Student: The target is a bacterial DUF4160 domain-containing protein: MCGTISLGKLKKSGYIFITWIGDHDPYHVHIFKDGKEIAKYNLEDNVVIKGKINNKILKAIAELRKEKRL

The starting nanobody, numbered sequentially along its chain: QVQLVESGGGLVQAGGSLRLSCAASGAIDDLAIMTWFRQAPGKEREFVAAVFMFDGSTTYLPSVKGRFTISRDNAKNTVYLQMSSLKPEDTAVYYCGGIKYYSGLGAEDVDYWGQGTQVTVSS

All structures and outcomes here are computed predictions, with no experimental check.

Does K100T/Y102S in the nanobody compromise recognition of the target?

Tutor: Yes, predicted recognition is severely compromised. In CDR3, Y102 lies against target V47, V48, I53 and L58, hydrogen-bonds to the backbone of N46, and pairs backbone to backbone with I53. K100 only grazes target I53, N54 and N55. The variant has no reliable placement, plausibly because serine cannot cover that hydrophobic patch, though the mutations are not separated.

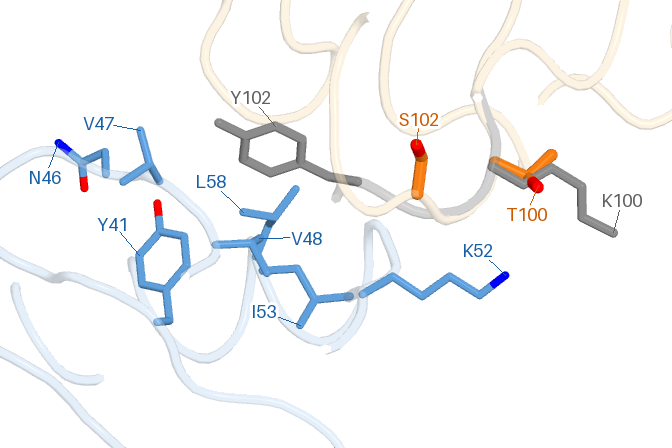
Y102S and K100T overlaid on the baseline pose near target V47, V48, I53 and L58, with old side chains gray, new ones orange and target residues blue. Only one of the repeated predictions is pictured each time, with dashes for its possible hydrogen bonds; the discussion ignores those that don't recur across predictions.

Student: Does A32Y/Y101Q/Y102N strengthen binding?

Tutor: No, predicted binding gets much weaker. A32, in CDR1, sits against target N55, and Y101 rests on the target's loop at K52 and N54. The variant crowds a small site while trading the CDR3 rings for polar amides. Any of these changes could explain why it finds no convincing pose.

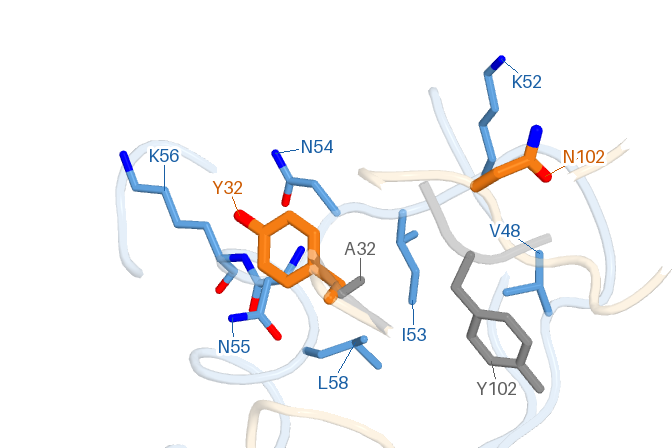
Y102N and A32Y on the baseline pose, near target V48, I53, N55 and L58.

Student: Is M53T/F54Q/S103L favourable or unfavourable?

Tutor: Strongly unfavourable in the prediction, with no dependable docking. F54, in CDR2, covers L58, K59 and A62 on the target's helix, whereas M53 just brushes target N55 and S103 meets target K52. Glutamine probably suits that helix face poorly, but the other mutations may contribute.

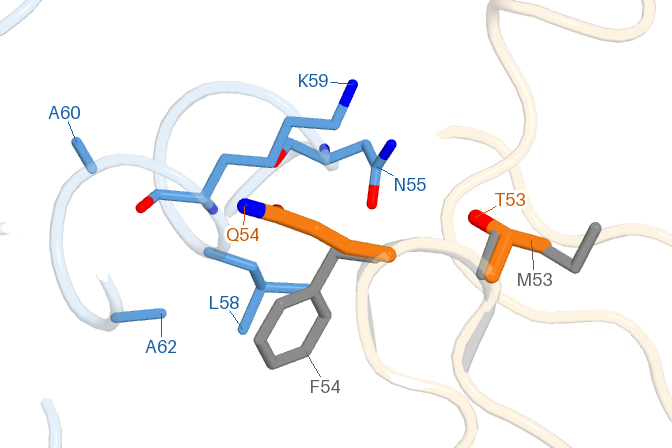
F54Q and M53T on the baseline pose, beside target N55, L58, K59 and A62.

Student: Is the L105F variant better, worse or the same as the baseline?

Tutor: Better, by prediction, and it becomes the baseline. Neither leucine nor phenylalanine at this CDR3 position keeps contact with the target, but the nanobody's F52 now packs against target L58. The larger ring may help indirectly, by settling the binding loops.

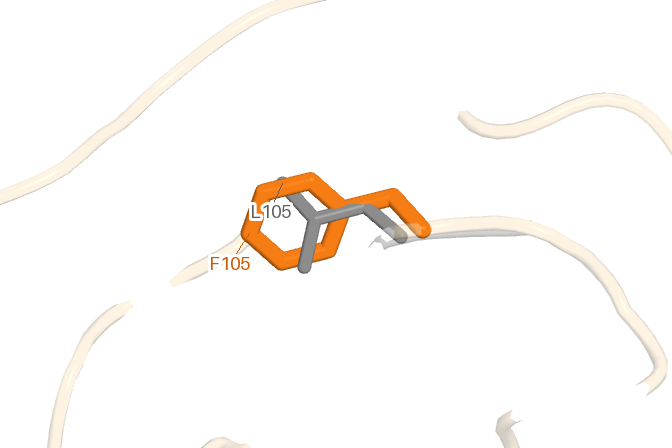
L105F, with no target residue near enough to draw.

Student: Does G56D/S103A gain or lose affinity?

Tutor: It gains predicted affinity, and both mutations are carried forward. CDR2 position 56 makes no lasting target contact before or after, and A103 leans on target K52 as serine did. A methyl might suit the lysine's hydrocarbon stem, or aspartate might stiffen CDR2, but the contacts do not decide this.

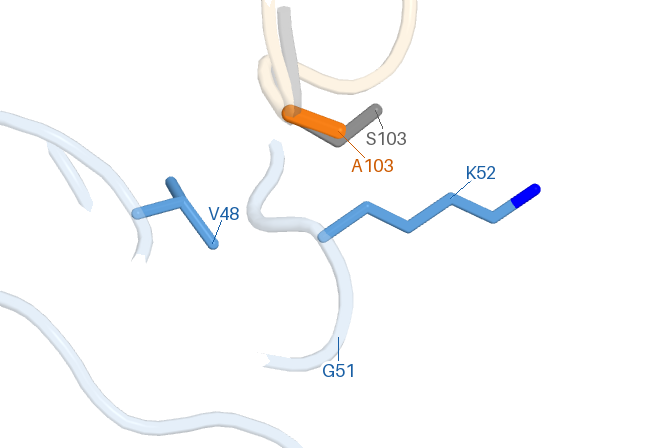
S103A beside target V48, G51 and K52.

Student: Does I28T/A103S/F105L compromise recognition?

Tutor: Yes, modelled recognition declines. Position 103 still touches target K52, while 28, in CDR1, and 105 still have no steady partner, so the contacts offer no explanation. The variant does undo mutations from both earlier gains, which may be the cost.

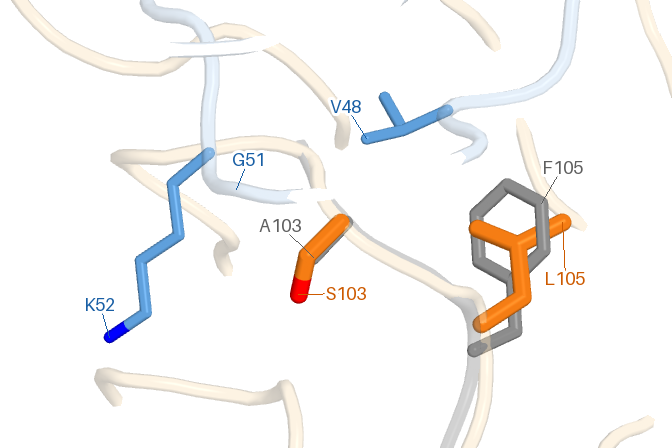
A103S and F105L, with target V48, G51 and K52.

Student: Does F52P/F54L strengthen binding?

Tutor: No, binding is expected to be far weaker. These CDR2 rings both rest on target L58, with F54 extending to K59 and A62. Leucine is hydrophobic but offers less surface, and proline could distort the loop. No credible pose remains.

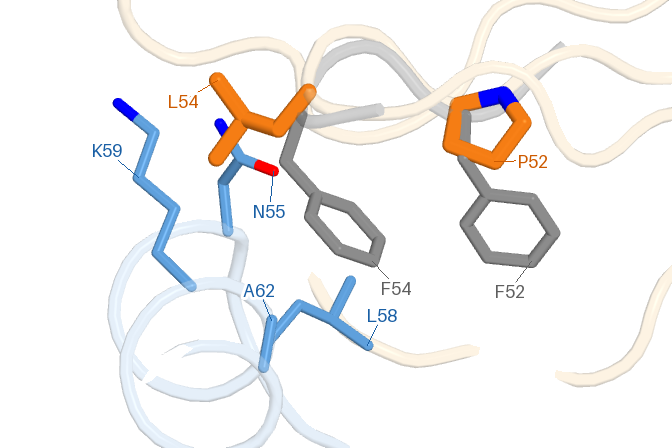
F54L and F52P on the baseline pose, facing target L58, K59 and A62.

Student: How would you class A32P/F52S/F54L, favourable or unfavourable?

Tutor: Very unfavourable, as computed. The same rings are removed from the target's helix, and proline constrains the backbone where A32 meets target N55. The placement is again uncertain even without proline at 52, which fits a need for aromatic packing, although A32P clouds the comparison.

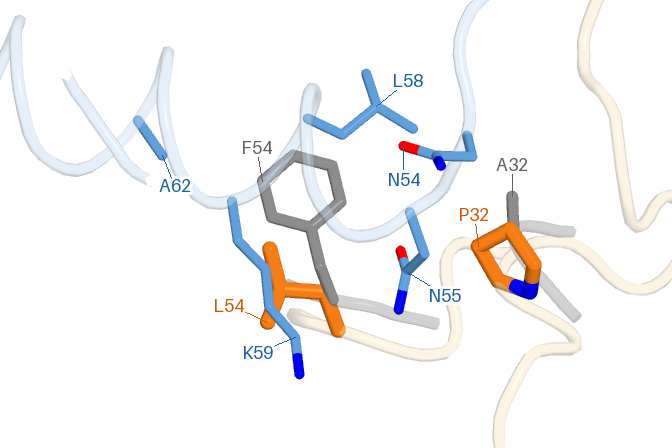
F54L and A32P on the baseline pose, near target N55, L58, K59 and A62.

Student: Is I28T alone better, worse or the same?

Tutor: About the same in the prediction, so the baseline stays. Neither side chain holds a target contact. This suggests that the earlier decline with I28T/A103S/F105L came from one or both reversions.

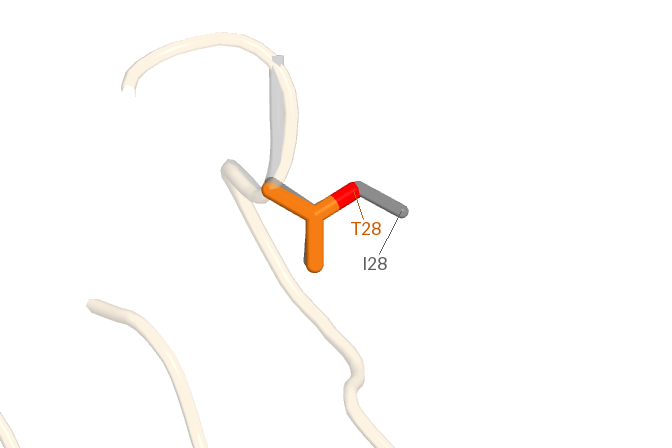
I28T, with no target residue within drawing range.

Student: Does A32V/F54G gain or lose affinity?

Tutor: It loses a great deal of predicted affinity and cannot be placed reliably. Glycine removes the whole side chain that covers target L58, K59 and A62, while valine adds branching beside target N55. The missing ring is a likely cause, though not an isolated one.

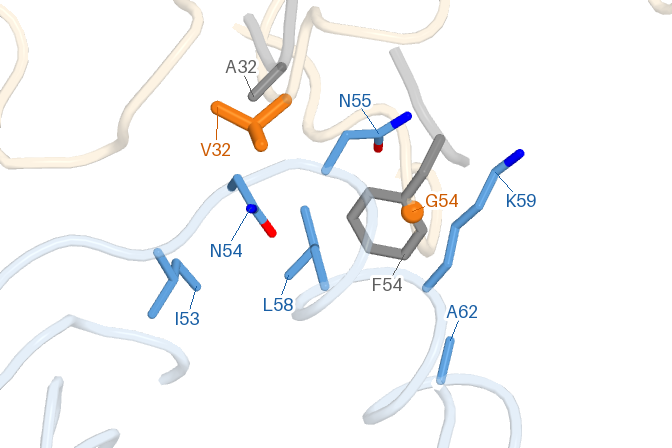
F54G and A32V with target N55, L58, K59 and A62.

Student: Is recognition compromised by A32D/Y101R/Y102A?

Tutor: Yes, heavily, in the model, and no trustworthy pose emerges. In the current baseline Y102 also reaches target Y41, and alanine can neither fill that site nor reach the N46 backbone. Arginine at 101 may repel target K52, and aspartate brings a charge to the close contact with target N55.

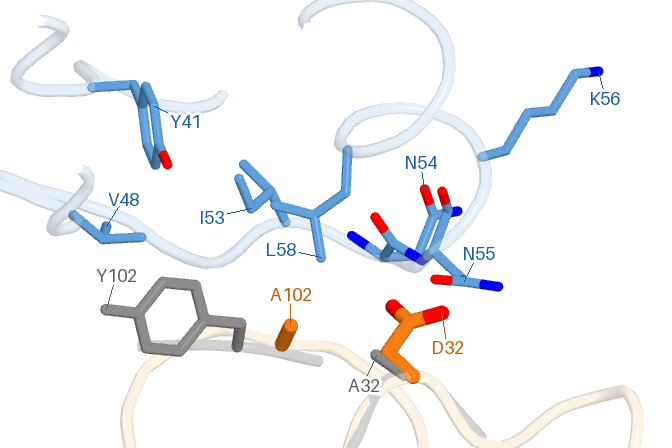
Y102A and A32D on the baseline pose, near target Y41, V48, I53, N55 and L58.

Student: Does Y101F/Y102Q/A103F make binding stronger?

Tutor: No, computed binding is much weaker, with no settled docking. Position 101 keeps a ring for target K52 and N54, but 103 becomes bulky beside K52 and 102 turns polar and flexible. Added aromatic surface next door apparently does not make up for losing Y102.

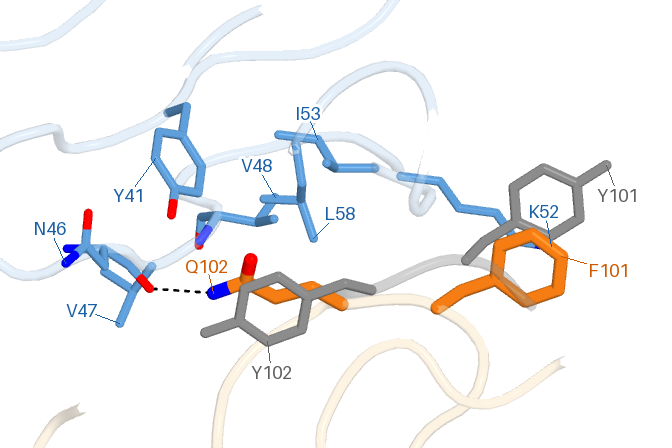
Y102Q and Y101F with target Y41, N46, V47, V48, K52 and I53.

Student: Is L31E/A103G favourable for binding, or unfavourable?

Tutor: It is predicted to be highly unfavourable. L31, in CDR1, only skims target N55, and A103 touches target K52, so these modest contacts hardly explain why the pose becomes unreliable. Perhaps leucine supports CDR1 from within, or glycine loosens the backbone next to Y102.

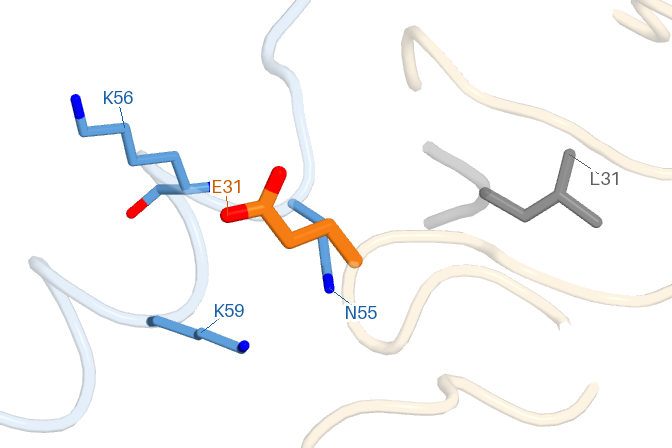
L31E on the baseline pose, near target N55, K56 and K59.

Student: Compared with the baseline, is A32E/Y102W better, worse or the same?

Tutor: Far worse, according to the prediction, with no well-defined pose. Glutamate is long and charged where alanine fits against target N55. Tryptophan keeps 102 aromatic, but is wider than tyrosine and lacks its hydroxyl. Either could upset the fit.

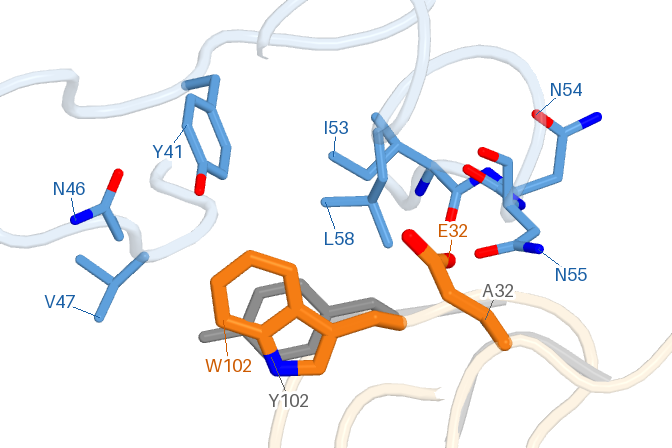
Y102W and A32E on the baseline pose, near target Y41, N46, I53, N55 and L58.

Student: Does L31F gain or lose affinity?

Tutor: It loses predicted affinity. Phenylalanine grazes target N55 just as leucine does. The nanobody's D29 gains a backbone hydrogen bond with N55, but Y102 loses its packing on target Y41 and V47. In this background, the new bond seems not to repay the poorer seating of the tyrosine.

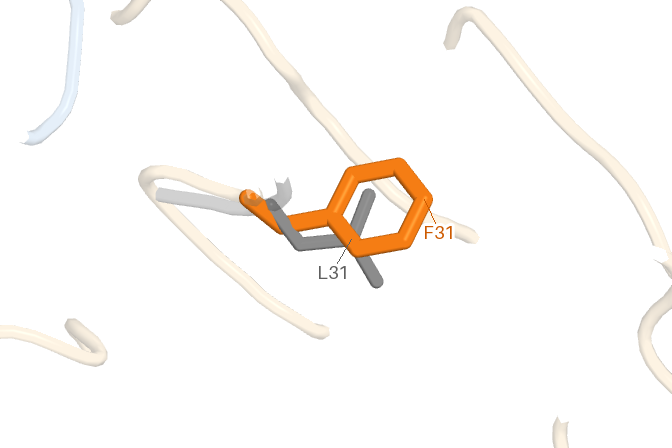
L31F, with no target residue close enough to show.

Student: Does Y101D/Y102W compromise recognition?

Tutor: Yes, predicted recognition is poorer, though a pose survives. W102 keeps target Y41, V48, I53 and L58 and the backbone pairing with I53, but loses V47 and the hydrogen bond to N46. D101 stays on target K52 but leaves N54, and A103 comes off K52. Since tryptophan can dock here, A32E probably contributed to the larger loss with A32E/Y102W.

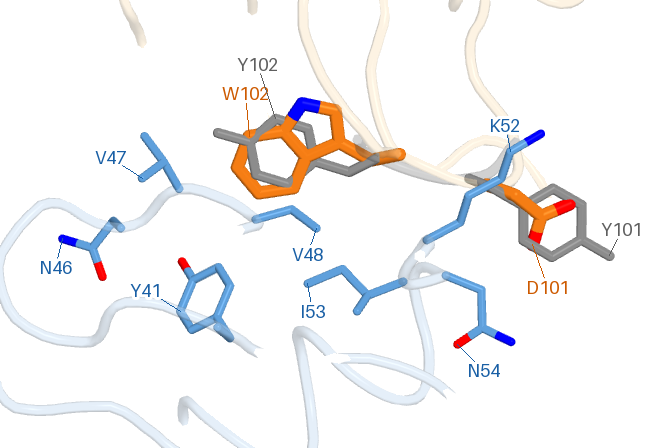
Y102W and Y101D with target Y41, N46, V47, V48, K52 and N54.

Student: Does Y102F strengthen binding?

Tutor: No, modelled binding gets weaker. This mutation removes only the hydroxyl. The ring still lies on target V48, I53 and L58, and the backbone still pairs with I53, but the hydrogen bond to N46 disappears along with the packing on Y41 and V47. The hydroxyl therefore seems to hold the ring against the target's strands.

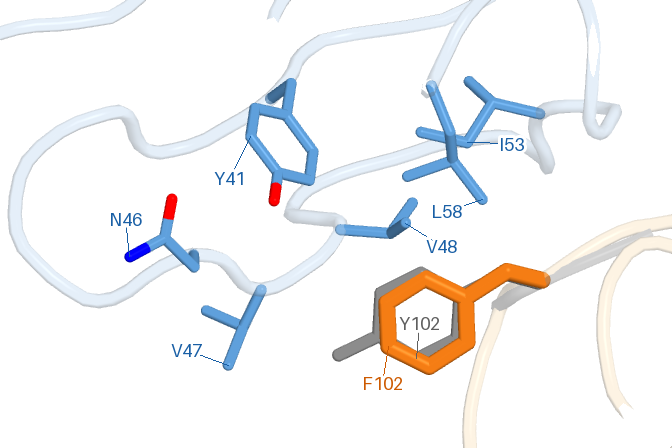
Y102F among target Y41, N46, V47, V48, I53 and L58.

Student: Would you call L31F/A32G/Y101F favourable or unfavourable?

Tutor: Very unfavourable, by prediction, and the pose shifts. F31 still skims target N55, while G32 only brushes N55 and L58 in place of alanine's packing. F101 keeps target N54 but loses K52, and F54 slips off target A62. The drop exceeds that for L31F alone, suggesting that the methyl at 32, the hydroxyl at 101, or both help position the nanobody.

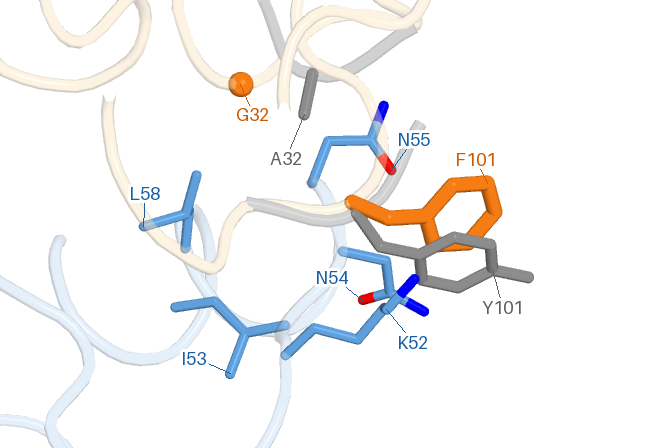
Y101F and A32G with target K52, N54, N55 and L58.

Student: Is I28T/L31F/I99L better, worse or the same?

Tutor: Better, as predicted, and all three mutations are kept. Position 28 and CDR3 position 99 have no steady target contact before or after, and 31 still only grazes target N55, so the contacts do not explain the gain. Alone, I28T looks neutral and L31F harmful. I99L might help the loops accommodate F31, but it is never tried separately.

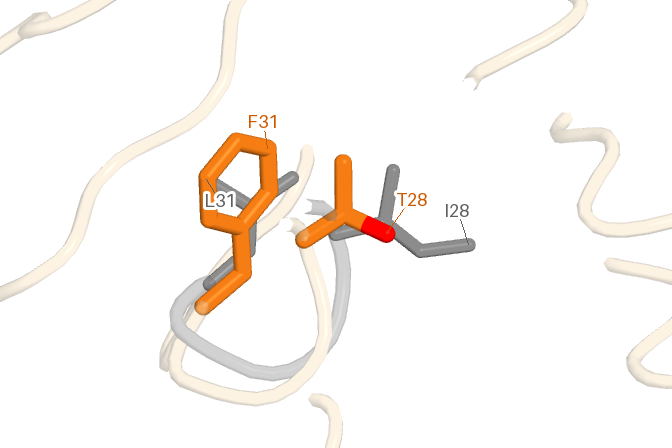
L31F and I28T, with no target residue near enough to appear.

Student: Which design is best overall, and what does this target want from a binder?

Tutor: That last variant, I28T/L31F/G56D/I99L/S103A/L105F relative to the start. It is predicted to bind far better than the starting nanobody, with a confidently modelled interface.

Its sequence is: QVQLVESGGGLVQAGGSLRLSCAASGATDDFAIMTWFRQAPGKEREFVAAVFMFDDSTTYLPSVKGRFTISRDNAKNTVYLQMSSLKPEDTAVYYCGGLKYYAGFGAEDVDYWGQGTQVTVSS

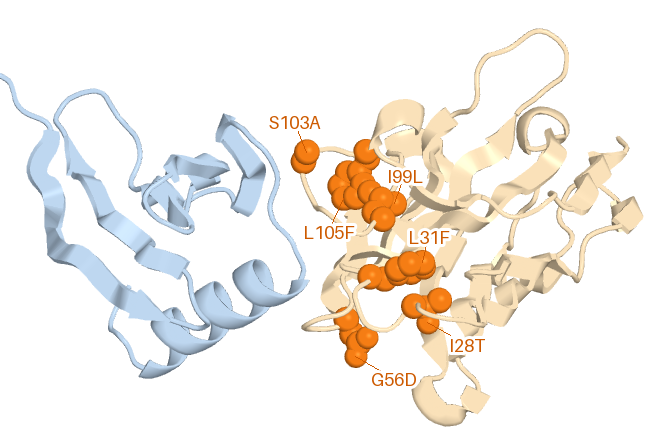
The whole final complex, with the target pale blue, the nanobody pale orange and side chains that differ from the start as orange spheres.

The predictions favour tyrosine at nanobody position 102, with its ring on target Y41, V47, V48, I53 and L58, its hydroxyl available to the N46 backbone, and its own backbone paired with I53. Even phenylalanine falls short there. Beside it, they favour Y101 across the target's K52, I53 and N54 loop, and a small alanine at 103 against K52.

On the target's helix, they favour F52 against L58, F54 across L58, K59 and A62, and a compact A32 against N55. These preferences and those at 101 and 103 are less certain, because they rest on combined mutations.

The predictions argue against trading the interface rings for small or polar residues, putting bulk or charge at 32, or using glycine at 32 or 103. The gains come from keeping the interface rings and adjusting the residues around them, where a mutation such as L31F can fare differently depending on what accompanies it.